The target is a protein from Tardiphaga containing a colicin D immunity protein domain.

Target sequence: MSDVSREYRDIIEDYLSEKMAIGDLVDVYLRKFKSDYRKIPAEEFYVLDEIFACLDCLTTDVDLIAEKPDFYLNESQLKDHLVKALARLS

Starting minibinder, 68 residues: PLPLEELREIIFIYWYQIKQADSEEERKRLVEAFLKFLEEQEKLNKGKKEAEEIIERAFKKLGYLFFN

Backbone model:
Amino acid sequence: MSDVSREYRDIIEDYLSEKMAIGDLVDVYLRKFKSDYRKIPAEEFYVLDEIFACLDCLTTDVDLIAEKPDFYLNESQLKDHLVKALARLS
Amino acid sequence: PLPLEELREIIFIYWYQIKQADSEEERKRLVEAFLKFLEEQEKLNKGKKEAEEIIERAFKKLGYLFFN
Repeated sequence: MSDVSREYRDIIEDYLSEKMAIGDLVDVYLRKFKSDYRKIPAEEFYVLDEIFACLDCLTTDVDLIAEKPDFYLNESQLKDHLVKALARLS
Repeated sequence: PLPLEELREIIFIYWYQIKQADSEEERKRLVEAFLKFLEEQEKLNKGKKEAEEIIERAFKKLGYLFFN
């Protein structure tokens, strides 16, 4: 695993261990990834990009979830995705 | 029209190349090529819900490049 990917894993692990609230996870991860142009292996980028998409689809808005349930996530679904993503980053 | 898996793969490759572009000139060229590809795929896949969702997410990603 690259040092770049390790930085993102550490952020996710802080959230999963309750050191960080979900709103802070979203803000920190999305901001970091949007401005991150460092080169990493394509396989690692794929995982980080999937996490970015999950965080971007997170919503508590019941109307948005009802409109596009396959598009938007809740926090429980997010946690499942994050656990699987960490395993793939290994 | 492309199989969904091939569409996802081409979109990922464009996005990955844009993020790791070595120069602003190269990045601009890749963004323009990606936009053209997405616009063509949008026309070819009109009415195909799954493909349209994939393309919509790709357009959203490009929006993030312009709105940091």

The target's site combines a helical surface, where aromatic F45, Y46 and F52 mix with acidic D49 and D56, and loops spanning D36 to P41 and K68 to Y72. The binder meets it mainly with helices 1 and 3. All structures and outcomes here are computed, and none has been tested experimentally. Each mutant is compared with the reference, the best design up to that point.

Q20, in binder helix 1, only grazes target K39 and I40. Is Q20D a favourable change for binding?

Prediction: No, strongly unfavourable. The mutant cannot be placed reliably on the target. Glutamine's faint contacts do not explain so large a loss.

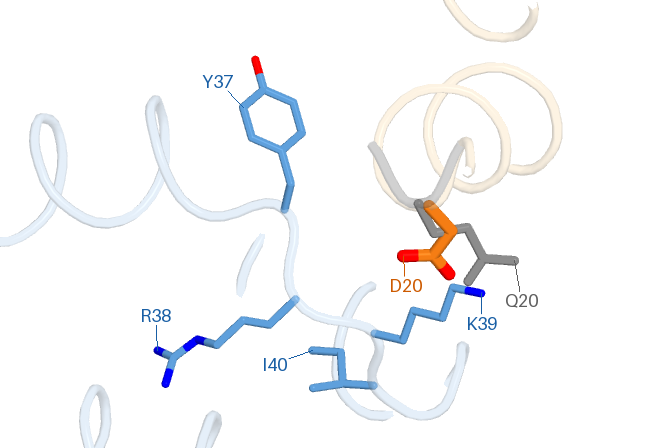
Q20D overlaid on the earlier design's pose near target Y37 to I40, with the old side chain gray, the new one orange and target residues blue. Each close-up shows one of several predicted models, with close polar atoms joined by dashes; the discussion ignores those that don't recur across predictions.

Binder Y64, in helix 3, lies against target K34, F52 and D56, and hydrogen bonds to that aspartate. Does Y64W give a stronger binder, a weaker binder or no change?

Prediction: Essentially no change, so tyrosine stays. Tryptophan covers the same residues without the hydrogen bond, suggesting that a large ring can be enough here.

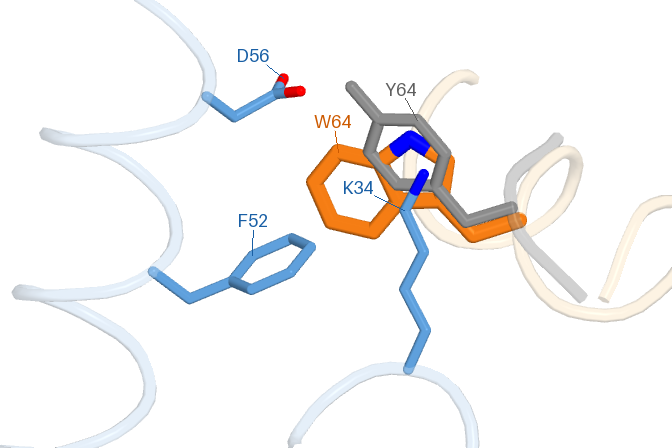
Y64W beside target K34, F52 and D56.

Binder R27, in helix 2, rests on target Y37, while K60, in helix 3, forms a salt bridge with target D56. Do R27Y and K60R make the binder stickier?

Prediction: Yes, stickier, and both enter the reference. Y27 hardly reaches target Y37. R60 keeps the salt bridge, hydrogen bonds to the backbone of target D56 and meets target F71, as binder E56 now does too. Arginine's broad charged group may be the reason, but neither substitution is tested alone.

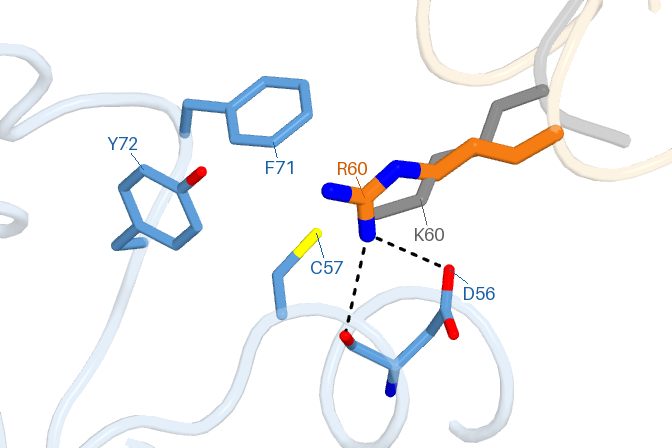
K60R beside target D56, C57, F71 and Y72.

Binder Y64 still sits against target K34, F52 and D56. Would Y64Q favour binding?

Prediction: No, it is highly unfavourable. Glutamine touches target F52 and hydrogen bonds to target K34, but loses D56. Since tryptophan is tolerated, the missing aromatic surface is the likely cause.

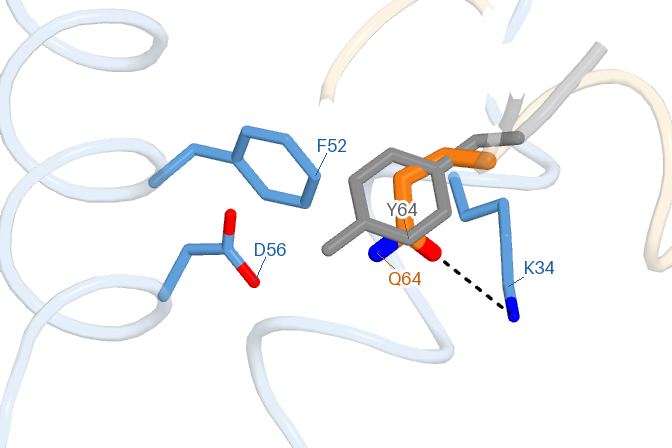
Y64Q with target K34, F52 and D56.

E53, in binder helix 3, leans on target F71. Where does E53R belong: stronger, weaker or unchanged?

Prediction: About unchanged, and it is not kept. Arginine retains target F71, reaches K68, forms a salt bridge with D70 and hydrogen bonds to the E67 backbone. Extra contacts on this target loop bring no evident benefit.

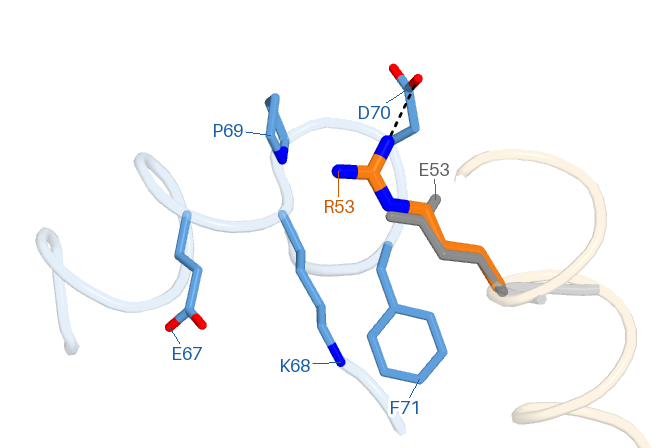
E53R along target residues E67 to F71.

In helix 3, binder E56 pairs with target K68 and touches F71, while binder K61 forms a salt bridge with target D49. Is the binder stickier with E56Y and K61S?

Prediction: No, far less sticky. No dependable bound arrangement emerges. Removing the charges behind both salt bridges is a plausible cause, though their shares cannot be separated.

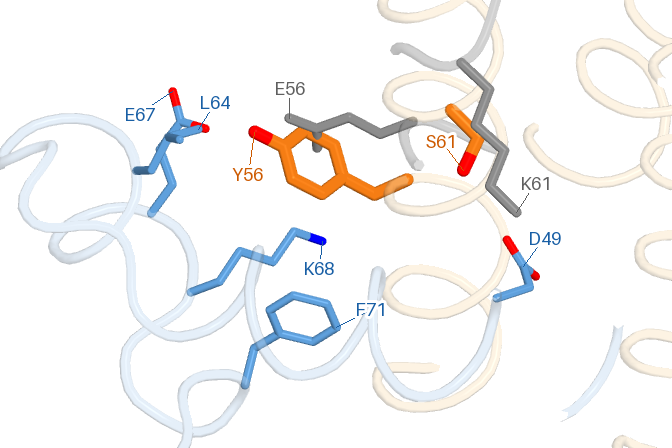
E56Y and K61S near target D49, K68 and F71.

Binder R57, in helix 3, rests on target F71 and hydrogen bonds to the target backbone at D70 and F71. Is R57L favourable?

Prediction: Neutral, so arginine stays. Leucine contacts target C57 and F71, while binder E56 loses its hold on F71. Nonpolar contact may roughly repay the lost hydrogen bonds.

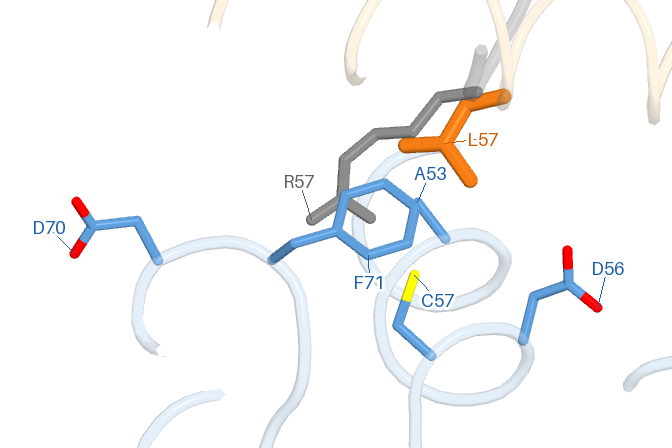
R57L among target A53, C57, D70 and F71.

Binder E53 touches target F71, and binder K61 pairs with target D49. Do E53K and K61E leave binding stronger, weaker or the same?

Prediction: Much weaker. K53 gains a salt bridge to target D70, and binder R57 trades a backbone bond to target F71 for contact with target A53. E61 touches target F52 but puts a negative charge beside D49. That repulsion is the likelier culprit, given that a positive residue at binder position 53 was tolerated earlier.

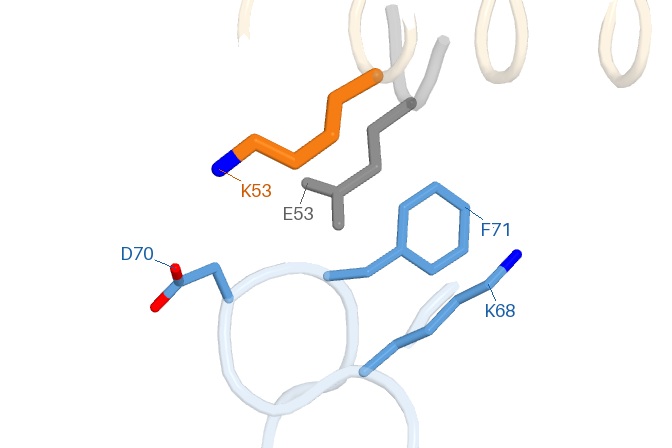
E53K near target K68, D70 and F71.

Binder E56 and R60 form salt bridges with target K68 and D56 respectively, and both touch target F71. Do E56K and R60M add stickiness?

Prediction: No, the mutant is less sticky. K56 faces the like charge of target K68, and M60 only brushes target D56. Either broken charge pair could contribute.

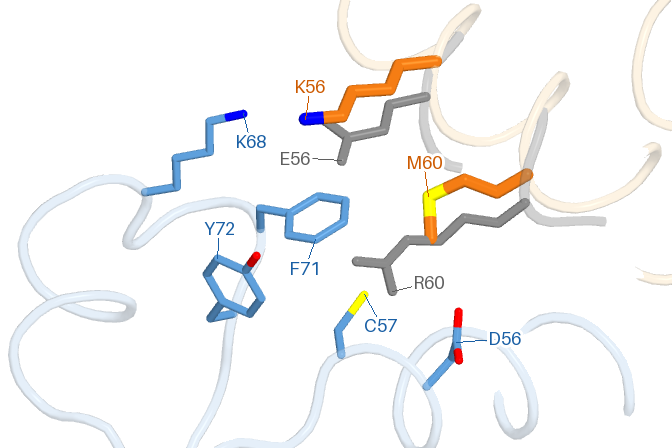
E56K and R60M beside target D56, K68 and F71.

In helix 1, binder K19 hydrogen bonds to the target backbone at F33, K34 and D36 and lies against Y37 and F45. Binder Q20 touches target K39. Are K19Y and Q20L favourable together?

Prediction: No, unfavourable. Y19 keeps target F45 but bonds instead to target R38, K39 and I40, while L20 still touches K39. Lysine's compact charged tip may suit its cluster of backbone oxygens especially well, although L20 could share the blame.

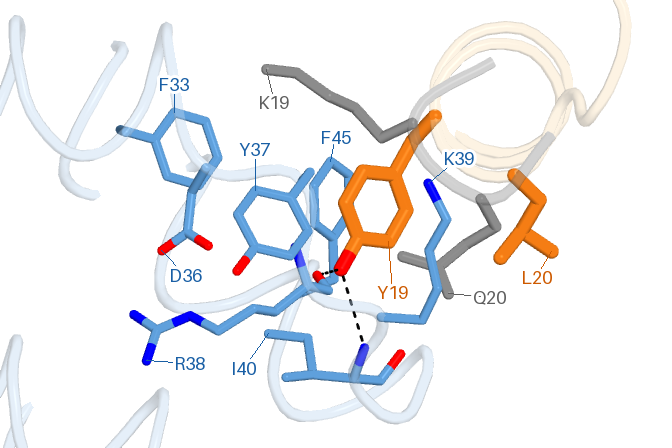
K19Y and Q20L with target F33, D36 to I40, and F45.

I54, in binder helix 3, makes no lasting contact with the target. How should I54A be sorted: stronger, weaker or no change?

Prediction: Stronger, and it joins the reference. Alanine makes no lasting contact either, so the contacts do not explain the gain. A smaller side chain might let the helix settle differently.

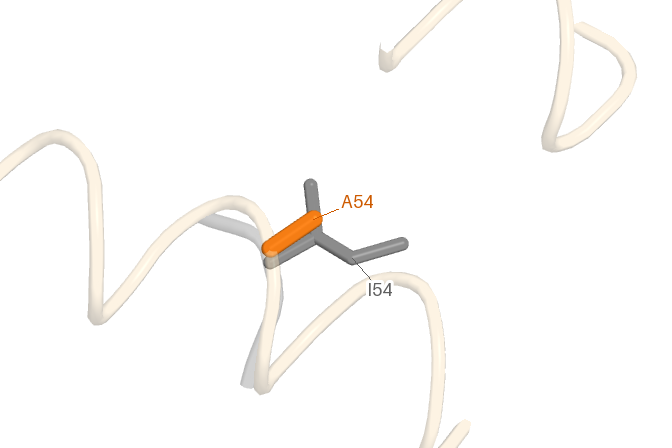
I54A, with no target residue close enough to draw.

Binder R57 still touches target F71 and bonds to the backbone of target D70 and F71. Does R57M make the binder stickier?

Prediction: Yes, stickier, and it is carried forward. Methionine nestles against target A53 and F71. Binder Y16 picks up target P41, and binder R60 gains contact with target F71 while losing its backbone bond to D56. Leucine was neutral in an earlier reference, so methionine's reach and flexibility may matter beyond its nonpolar character.

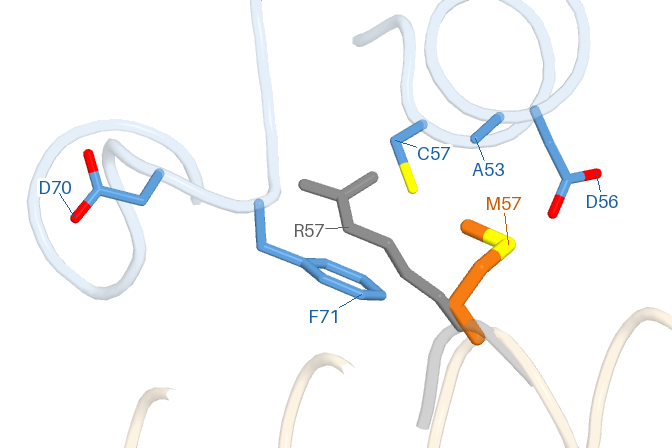
R57M among target A53, C57, D70 and F71.

Binder K61 now lies against target F52 as well as pairing with D49. Is K61G a change for the better?

Prediction: No, it is very unfavourable, with no convincing docked position. Glycine removes the side chain and may also loosen the helix. Every mutant replacing K61 has fared far worse, which points to an anchoring role.

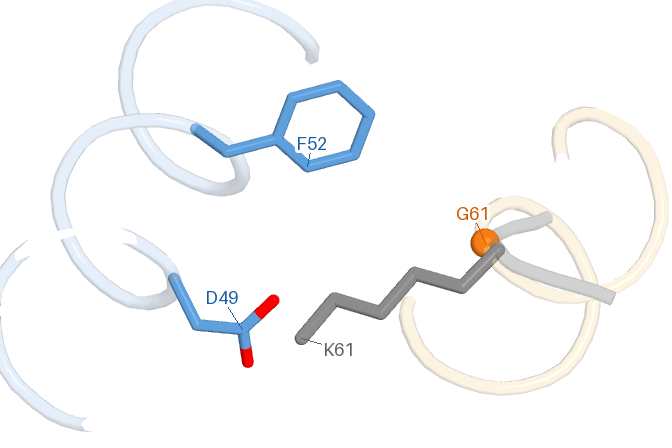
K61G beside target D49 and F52.

Binder F12, in helix 1, sits on target F45 and Y46, and binder E53 on target F71. Stronger, weaker or unchanged with F12A and E53D?

Prediction: Weaker. A12 retains only target Y46, while D53 keeps target F71 and pairs with K68. Binder Y16 gains target Y46 but loses its backbone bond to A42. Losing the phenyl ring probably hurts, though that effect is not isolated.

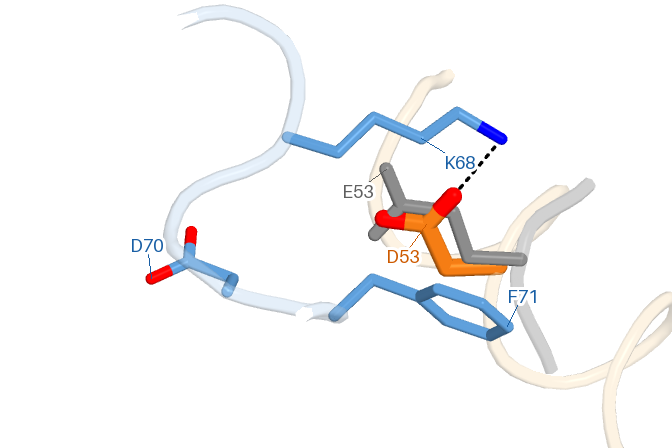
E53D near target K68, D70 and F71.

Binder Q20 touches target K39 and bonds to the R38 backbone, while binder E53 meets target F71. Do Q20M and E53N make for a stickier binder?

Prediction: No, about equally sticky, and neither is kept. M20 contacts target R38, K39 and F45, with a backbone hydrogen bond to K39. N53 keeps target F71 and hydrogen bonds to K68. These may simply be even trades.

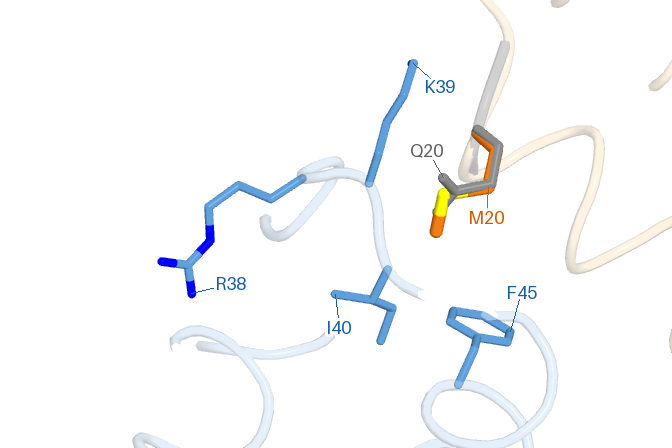
Q20M with target R38, K39, I40 and F45.

Binder Y27 skims target Y37, and binder Y64 covers target K34, F52 and D56, hydrogen bonding to the aspartate. Do Y27R and Y64F favour binding?

Prediction: No, the pair is unfavourable. R27 rests on target Y37 again, and F64 keeps its neighbours but lacks the hydrogen bond. Binder R60 regains its backbone bond to target D56, while binder Y16 loses target P41. Tryptophan managed without the hydroxyl, so its loss is an uncertain explanation, and the reversal at position 27 may contribute.

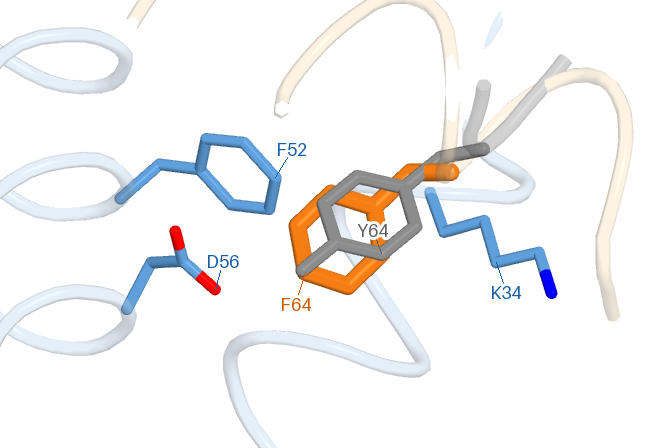
Y64F beside target K34, F52 and D56.

The best design carries R27Y, I54A, R57M and K60R. It is predicted to bind far better than the start, with a confidently modelled interface.

Final sequence: PLPLEELREIIFIYWYQIKQADSEEEYKRLVEAFLKFLEEQEKLNKGKKEAEEAIEMAFRKLGYLFFN

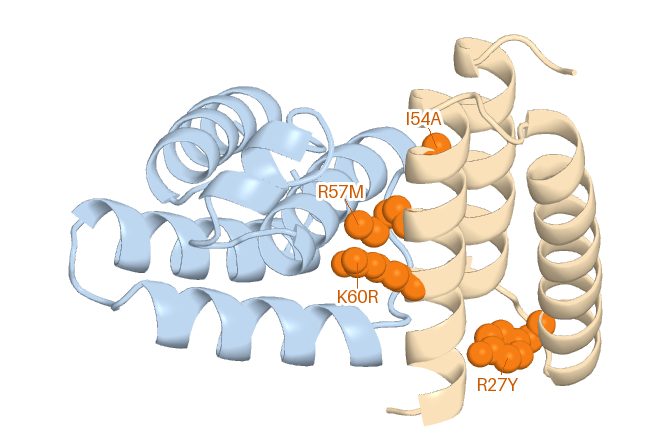
The final complex, with the target pale blue, the binder pale orange and side chains that differ from the start as orange spheres.

For this target, the predictions favour a helix 1 that gathers aromatic F12, W15 and Y16 around target F45, with K19 bonding to the target backbone. The case for W15 and Y16 rests on contacts alone. On helix 3, they favour positive K61 and R60 opposite target D49 and D56, acidic E56 opposite target K68, methionine at 57 against target A53 and F71, and tyrosine or tryptophan at 64 over target F52. Alanine is preferred to isoleucine at binder position 54, while position 53 accepts varied polar residues.

The predictions argue most clearly against removing binder K61, placing aspartate at 20 or trading the ring at 64 for glutamine. The paired substitutions also suggest avoiding like charges beside target D49 and K68, and leaving binder F12 and K19 in place.